The target is a DUF35 domain-containing protein from Actinomycetes, possibly a single domain of a longer chain, and the binder is a 118-residue nanobody.

Target sequence: MQFRVDTDGMTFIVGGIRGVMDFETKVQVLDKSSGVPLFDVDVMAVLTGERPEQLTVRVVGQPSGIEIGTRVRFRDLSARTWEMGDRHGVSFKASRVEPWTAGRSSGDGKAA

Starting nanobody: QVQLQESGGGLVQPGGSLRLSCAASGSIFDISDMGWYRQVPGKERELVATIVGGIIRIFADSARGRFTISRGNAKNTVYLQMNNLKPEDTAVYYCWSRRRGPTSPSTWGQGTQVTVSS

Folding the sequences together gives this model.
Amino acid sequence: MQFRVDTDGMTFIVGGIRGVMDFETKVQVLDKSSGVPLFDVDVMAVLTGERPEQLTVRVVGQPSGIEIGTRVRFRDLSARTWEMGDRHGVSFKASRVEPWTAGRSSGDGKAA
Amino acid sequence: QVQLQESGGGLVQPGGSLRLSCAASGSIFDISDMGWYRQVPGKERELVATIVGGIIRIFADSARGRFTISRGNAKNTVYLQMNNLKPEDTAVYYCWSRRRGPTSPSTWGQGTQVTVSS
Repeated sequence: MQFRVDTDGMTFIVGGIRGVMDFETKVQVLDKSSGVPLFDVDVMAVLTGERPEQLTVRVVGQPSGIEIGTRVRFRDLSARTWEMGDRHGVSFKASRVEPWTAGRSSGDGKAA
Repeated sequence: QVQLQESGGGLVQPGGSLRLSCAASGSIFDISDMGWYRQVPGKERELVATIVGGIIRIFADSARGRFTISRGNAKNTVYLQMNNLKPEDTAVYYCWSRRRGPTSPSTWGQGTQVTVSS
């Protein structure tokens, strides 16, 4: 089940970008609906006054215009809960990651 | 060992508000996630809201816009402010937590009843 993620006041800084690879075959995993490769983006999530937290966000397609240290924003950031026996966790996904720029946080200034 | 104690449940009229509290005690220094699930009899327990890693807030669609979640820094306490309550919010509300680590087990409170009825 998908859940919305509240990002108000948060900063995301890229710590790594890597292709999602199949364990067995070592081939990059593709998004089933689009056929486009999946990538995991490791970020440091920062909220003033709190301890920074590392999280990984899975995105569709190779991120562009970002590198380690880039401040970014995620489009359609969501969470899924998972359960395995008596253990529970949360995984994150987004449709896209892009550089964060002032003046774009309230809307897309580059329509397309 | 971690123990979770809920409080703040009760009977409220539609449109009313309640604030749930959950206090963690015991070996609490490595709690990373805290939040709230709810269960209606005959249904599976469902997420209402949670704070992941102390900073990332996640809400079920049914809760967004009406509920807020916050964490008390000094006491390892989590709060659920529930506004504009509806009869479909009637459930047992469970505090939930897990420790830091890749596959840490969950800890659950015993639950507090919330009833929304005229």

The site spans several strands and adjoining loops. The nanobody's CDR2 covers a largely hydrophobic surface including the target's Val5, Met10, Ala45, Leu55, Val90 and Phe92, while CDR3 lies along the target's polar Asp86, Arg87 and His88. Numbering is sequential along each chain, not by an antibody scheme. All structures and binding effects here are model predictions, so experiments might show something different. Each mutant is compared with the reference, the best design up to that point.

If I56F were made, binding would probably be compromised. The binder's Ile56 nestles among the target's Met10, Leu55 and Phe92, and with phenylalanine the complex can no longer be modelled reliably. A rigid ring presumably fits this hydrophobic spot less well than a branched aliphatic chain.

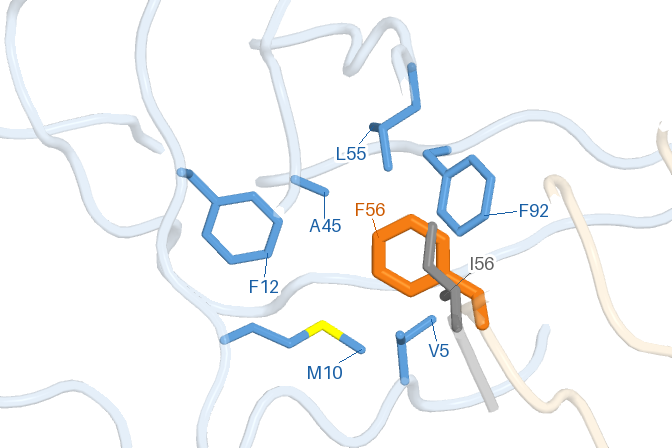
I56F beside the target's Met10, Leu55 and Phe92, with the old side chain gray, the new one orange and target residues blue. In every panel, a dashed line is a polar contact in that particular model; the text goes by what most predictions agree on, which may be fewer bonds.

Once V52P, I55V and S106G are introduced, the nanobody is predicted to be a weaker binder, with an uncertain placement. In the reference, Val52 rests on the target's Val90 and Phe92, Ile55 lies across its Met10, Ala45 and Leu47, and Ser106 hydrogen-bonds to its Asp86 and His88. Any of these changes could be responsible.

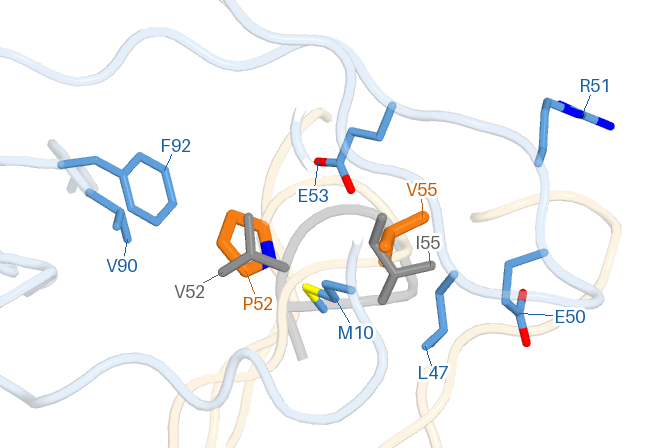
V52P and I55V near the target's Met10, Leu47, Glu53, Val90 and Phe92.

In terms of predicted binding, S104E is neither a gain nor a loss. The binder's Ser104 only grazes the target's Arg87 and His88, and glutamate finds no lasting partner despite the nearby positive charge. The starting design remains the reference.

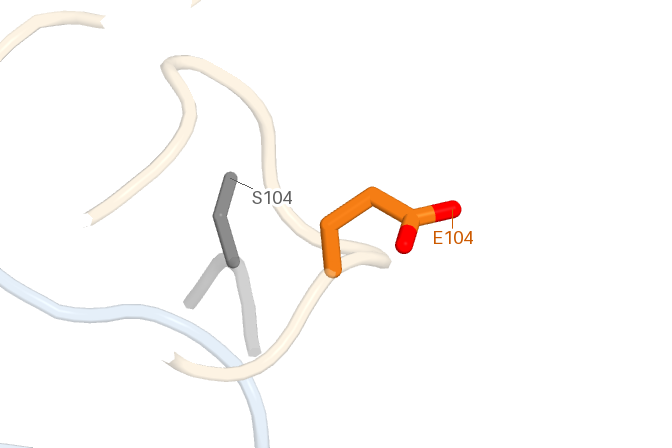
S104E, with the old binder laid onto the new pose and no target residue close enough to draw.

With I58S, binding would probably suffer. The binder's Ile58 sits against the target's Val5, Ala79 and Val90, and the serine mutant has no dependable binding geometry. A small hydroxyl side chain likely leaves that nonpolar surface poorly covered.

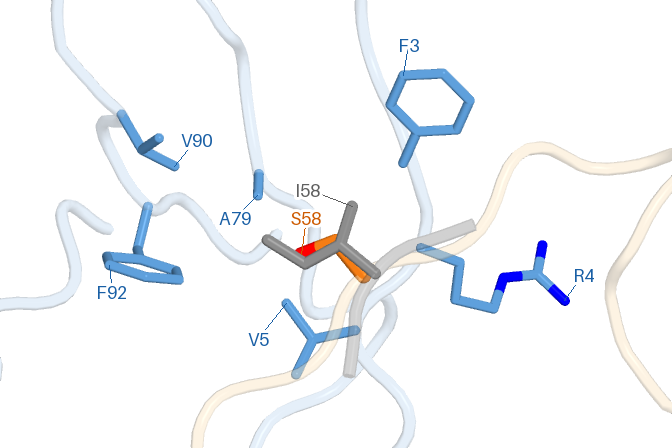
I58S near the target's Val5, Ala79 and Val90.

Once I58W is introduced, the nanobody is expected to bind far more weakly, and again its position is uncertain. Tryptophan is hydrophobic but probably too bulky for the space by the target's Ala79 and Val90. Taken with serine, this suggests that size matters here as well as nonpolar character.

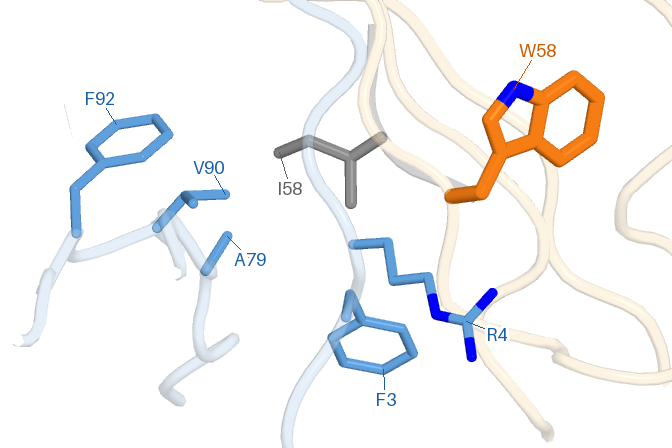
I58W laid onto the earlier design's pose, near the target's Phe3, Ala79, Val90 and Phe92.

For computed binding, P105R is a large improvement, and it becomes the reference. The binder's Pro105 just brushes the target's Asp86 and Arg87, and the arginine holds no persistent contact, so local contacts do not explain the gain. Elsewhere, the binder's Ile55 gains a backbone hydrogen bond to the target's Glu53, and its Arg57 engages the target's Asp6 more closely. Ile58 leaves the target's Val90, while Trp96 and Arg98 give up contacts with its His88. Removing the proline may let CDR3 settle differently.

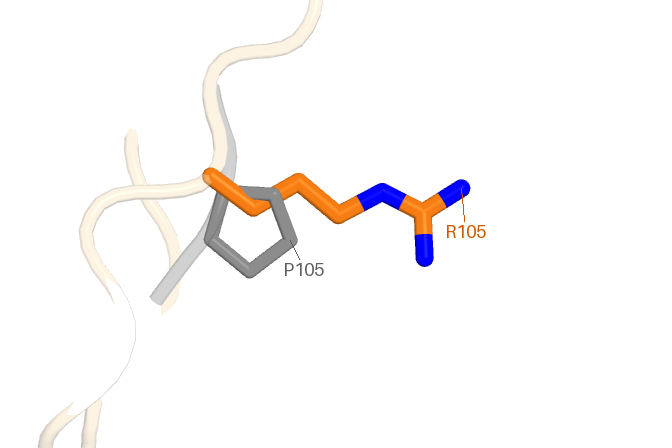
P105R, with the old binder laid onto the new pose and no target residue close enough to draw.

If F29L, V52L and G53R were made together, binding would probably improve, and this mutant takes over as the reference. Position 29 stays clear of the target, Leu52 keeps valine's contact with the target's Val90, and Arg53 lies against the target's Glu53, which glycine hardly reached. The binder's Ile56 and Ile58 pick up the target's Val5, and framework Arg71 forms a salt bridge with its Glu50, although Gly54 and Ile55 lose backbone hydrogen bonds to its Glu53. No single change can be credited.

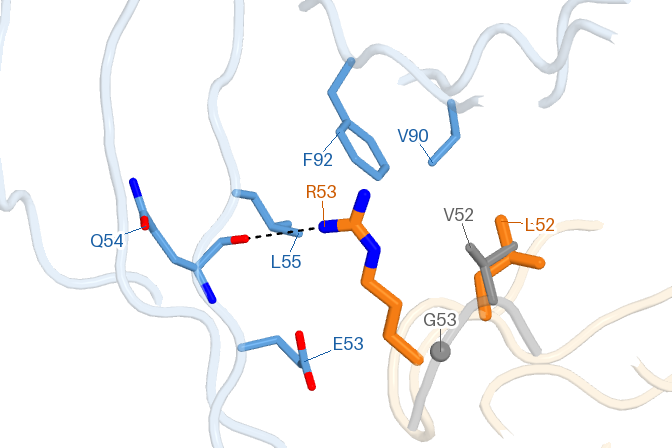
V52L and G53R near the target's Glu53, Val90 and Phe92.

Once I55Y is introduced, the prediction is for a much weaker binder. Tyrosine covers the same target residues as isoleucine, Met10, Ala45, Leu47, Glu50 and Glu53, and even hydrogen-bonds to the backbone of Ala45 and Glu53. But the binder's Ile56 loses the target's Val5 and Phe92, and its Arg57 loses a hydrogen bond to the target's Asp6 backbone. The ring seems to make its own contacts at its neighbours' expense.

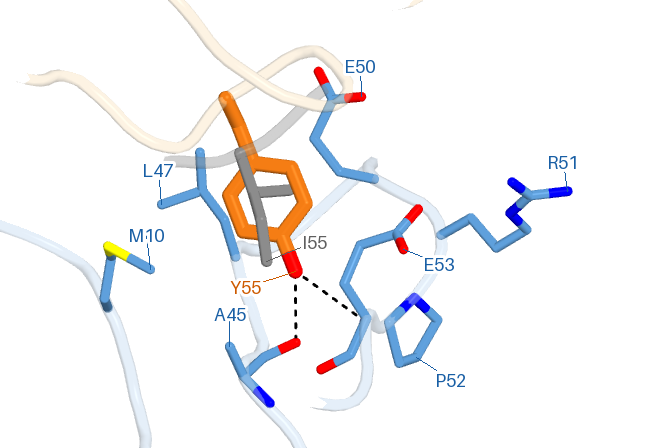
I55Y among the target's Met10, Ala45, Leu47, Glu50 and Glu53.

In terms of modelled binding, R98N is a step backward. Asparagine keeps the arginine's packing and hydrogen bonding with the target's His88 but drops its salt bridge to the target's Glu83. The binder's Pro102 also loses its backbone pairing with His88, so the effect appears to spread along CDR3.

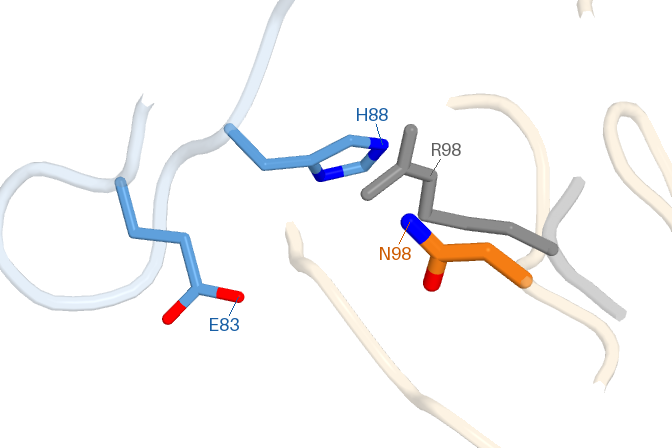
R98N with the target's Glu83 and His88.

If D30G were made, binding would probably be improved, so it is carried into the reference. Neither residue at this CDR1 position keeps any hold on the target, and the contacts offer no clear explanation. The binder's Pro102 now leans on the target's Arg87, while Arg98 loses its salt bridge to the target's Glu83, which suggests that bridge is dispensable.

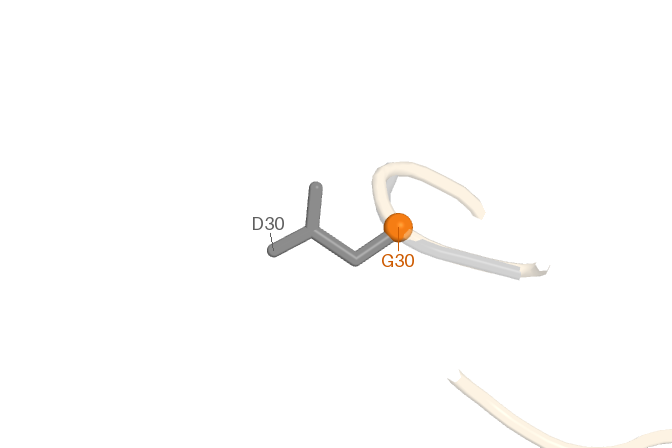
D30G, with no target residue close enough to draw.

With R98S in place, the nanobody is predicted to bind far more weakly. The binder's Arg98 rests against the target's His88, which serine scarcely reaches. Its Gly101 and Pro102 lose their backbone hydrogen bonds to His88, and Pro102 comes away from the target's Arg87. The long arginine may be bracing the loop against this strand.

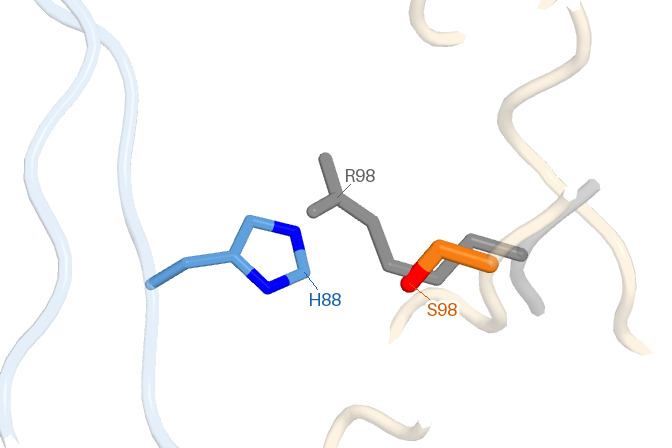
R98S beside the target's His88.

For predicted binding, the combination of I56R, F59E and R98E is a large setback, and no reliable complex emerges. It puts a charge where the binder's Ile56 meets the target's Val5, Leu55 and Phe92, an acid where Phe59 touches the target's Asp6, and a reversed charge beside its His88. Each is a plausible liability, but their effects cannot be separated.

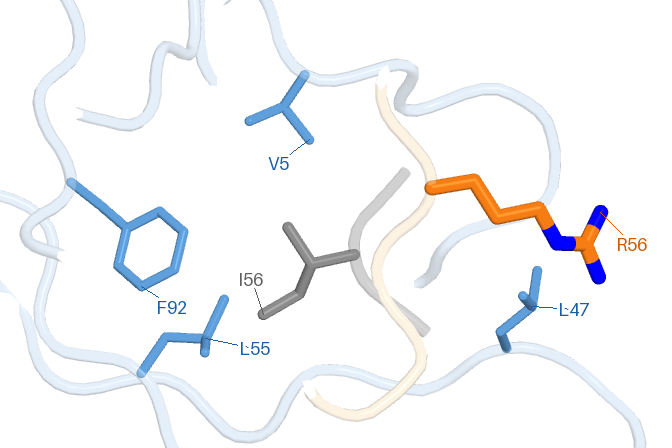
I56R laid onto the earlier design's pose, near the target's Val5, Leu47, Leu55 and Phe92.

If I58E were made, binding would probably be severely compromised. The binder's Ile58 now lies on the target's Phe3 and Val5, and the glutamate mutant cannot be placed with confidence. Burying a carboxylate against those residues would likely be costly.

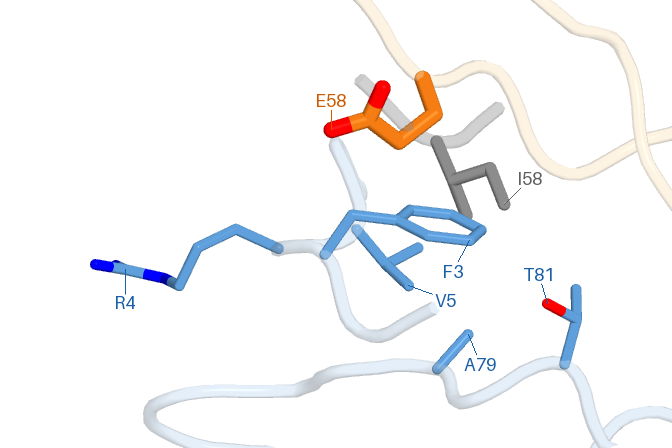
I58E near the target's Phe3, Arg4, Val5 and Ala79.

Once R100E, G101A and S104Y are introduced, weaker binding is expected. Glu100 forfeits the arginine's salt bridge to the target's Glu53 and gains nothing lasting from the target's nearby Arg51. Ala101 loses glycine's backbone hydrogen bond to the target's His88. Ser104 hydrogen-bonds to His88 in this reference, whereas tyrosine simply leans on it and on the target's Asp86. The binder's Pro102 also lets go, and although Arg98 regains the target's Glu83, the CDR3 contacts seem poorer overall. The blame cannot be divided.

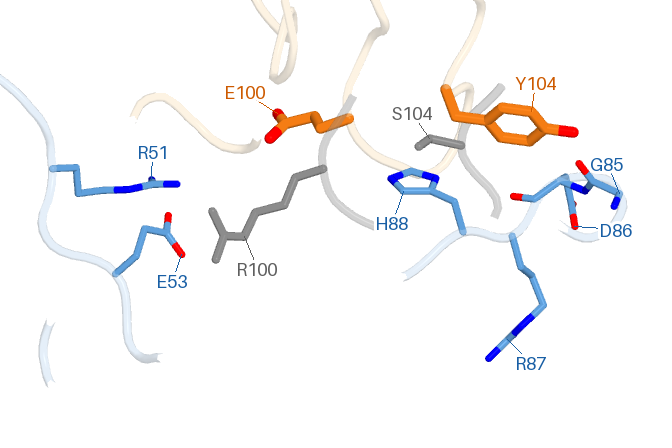
R100E and S104Y with the target's Arg51, Glu53, Asp86 and His88.

In terms of computed binding, R98Y is a step down. Tyrosine contacts the target's Arg87 as well as His88 and hydrogen-bonds to the His88 backbone. However, the binder's Gly101 loses its own bond to His88, Pro102 leaves Arg87, and Arg100 loses its salt bridge to the target's Glu53. As with asparagine and serine, replacing Arg98 appears to unsettle the rest of the loop.

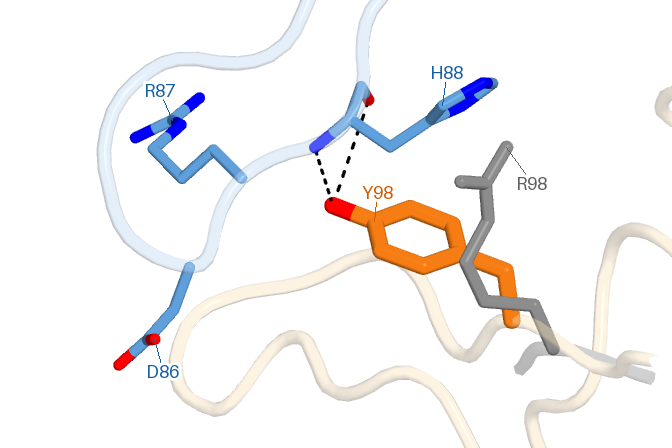
R98Y beside the target's Asp86, Arg87 and His88.

If T103Y were made, binding would probably be about the same, so the reference stands. The binder's Thr103 skims the target's Asp86, Arg87 and His88, while tyrosine lies more fully against Asp86 and Arg87. Extra contact with these charged residues seems to be worth little.

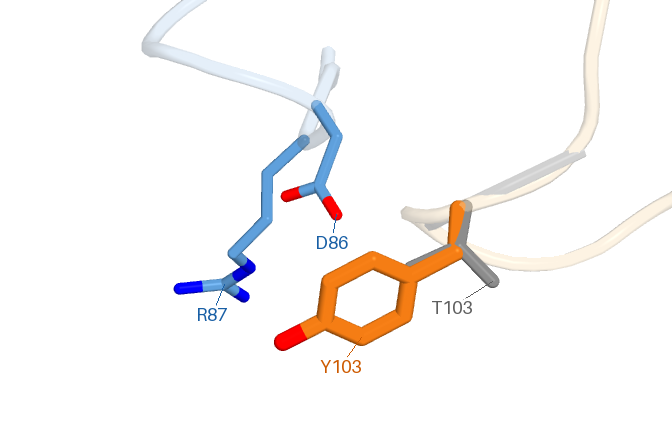
T103Y with the target's Asp86 and Arg87.

Once I55M, R57I and P102N are introduced, the nanobody becomes a much weaker binder in the prediction. Met55 covers much the same surface as isoleucine, exchanging the target's Glu50 for its Pro52. Ile57 keeps the backbone pairing with the target's Asp6 but loses the arginine's salt bridge to it and its hydrogen bonds to the Asp6 and Asp8 backbone. Asn102 stays paired with the target's His88 but no longer touches its Arg87. This mutant alone cannot say which loss matters most.

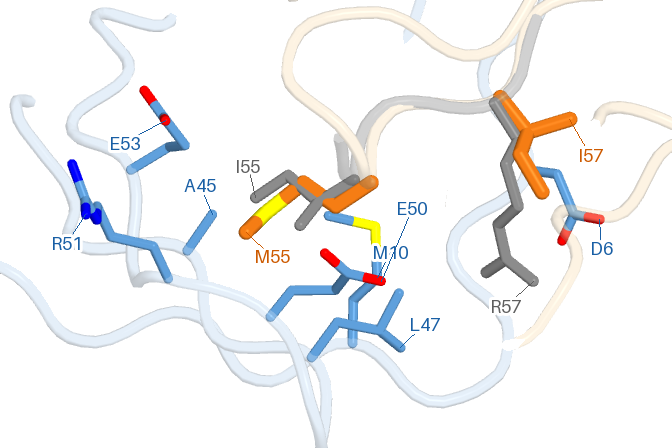
I55M and R57I near the target's Asp6, Met10, Ala45, Leu47 and Glu50.

For predicted binding, R57V is a step backward. Valine preserves the backbone pairing and packing with the target's Asp6, but gives up the salt bridge, the further hydrogen bonds to the Asp6 and Asp8 backbone, and contact with the target's Leu47. With only this position changed, the inference is that the arginine side chain itself contributes, as its length and charge suit this acidic loop.

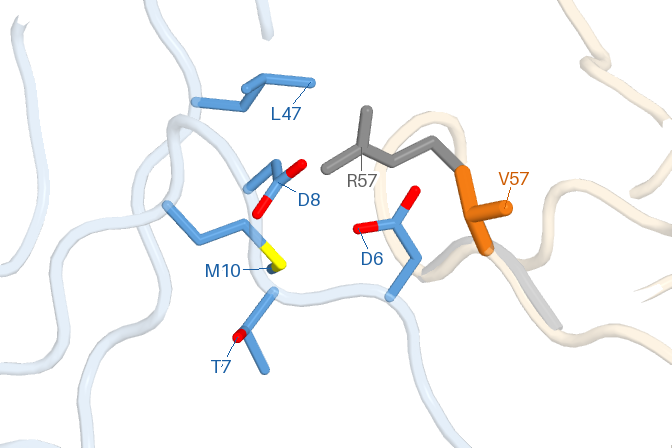
R57V near the target's Asp6, Asp8 and Leu47.

The best design overall carries F29L, D30G, V52L, G53R and P105R. It is predicted to bind far better than the starting nanobody, and its interface is modelled with confidence.

Final nanobody: QVQLQESGGGLVQPGGSLRLSCAASGSILGISDMGWYRQVPGKERELVATILRGIIRIFADSARGRFTISRGNAKNTVYLQMNNLKPEDTAVYYCWSRRRGPTSRSTWGQGTQVTVSS

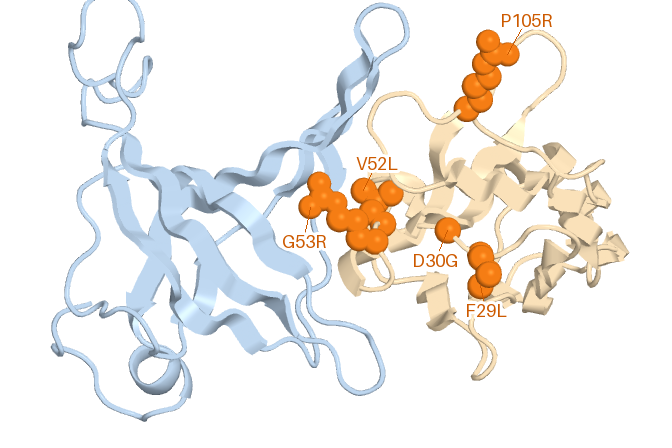
The final complex, with the target pale blue, the binder pale orange and side chains that differ from the start as orange spheres.

What the predictions favor against this target is a medium-sized aliphatic core in CDR2. The binder's Ile55 covers the target's Met10, Ala45 and Leu47, Ile56 its Val5, Leu55 and Phe92, and Ile58 its Phe3 and Val5, with Leu52 alongside on its Val90. Aromatic rings are best avoided at 55, 56 and 58, as are small polar or acidic side chains at 58.

Around that core, the predictions favor arginine at binder position 57, facing the target's Asp6 and Asp8, and at 98, where it appears to support the hydrogen bonds from Gly101, Pro102 and Ser104 to the target's His88. Salt bridges from the binder's Arg100 to the target's Glu53, and from Arg71 and Lys75 to its Glu50, complete the rim, though none is tested alone. Position 103 tolerates a larger residue, and arginine at 105 and glycine at 30 are favored without lasting contacts of their own. Above all, the predictions argue against a side chain that adds contacts while dislodging its neighbours.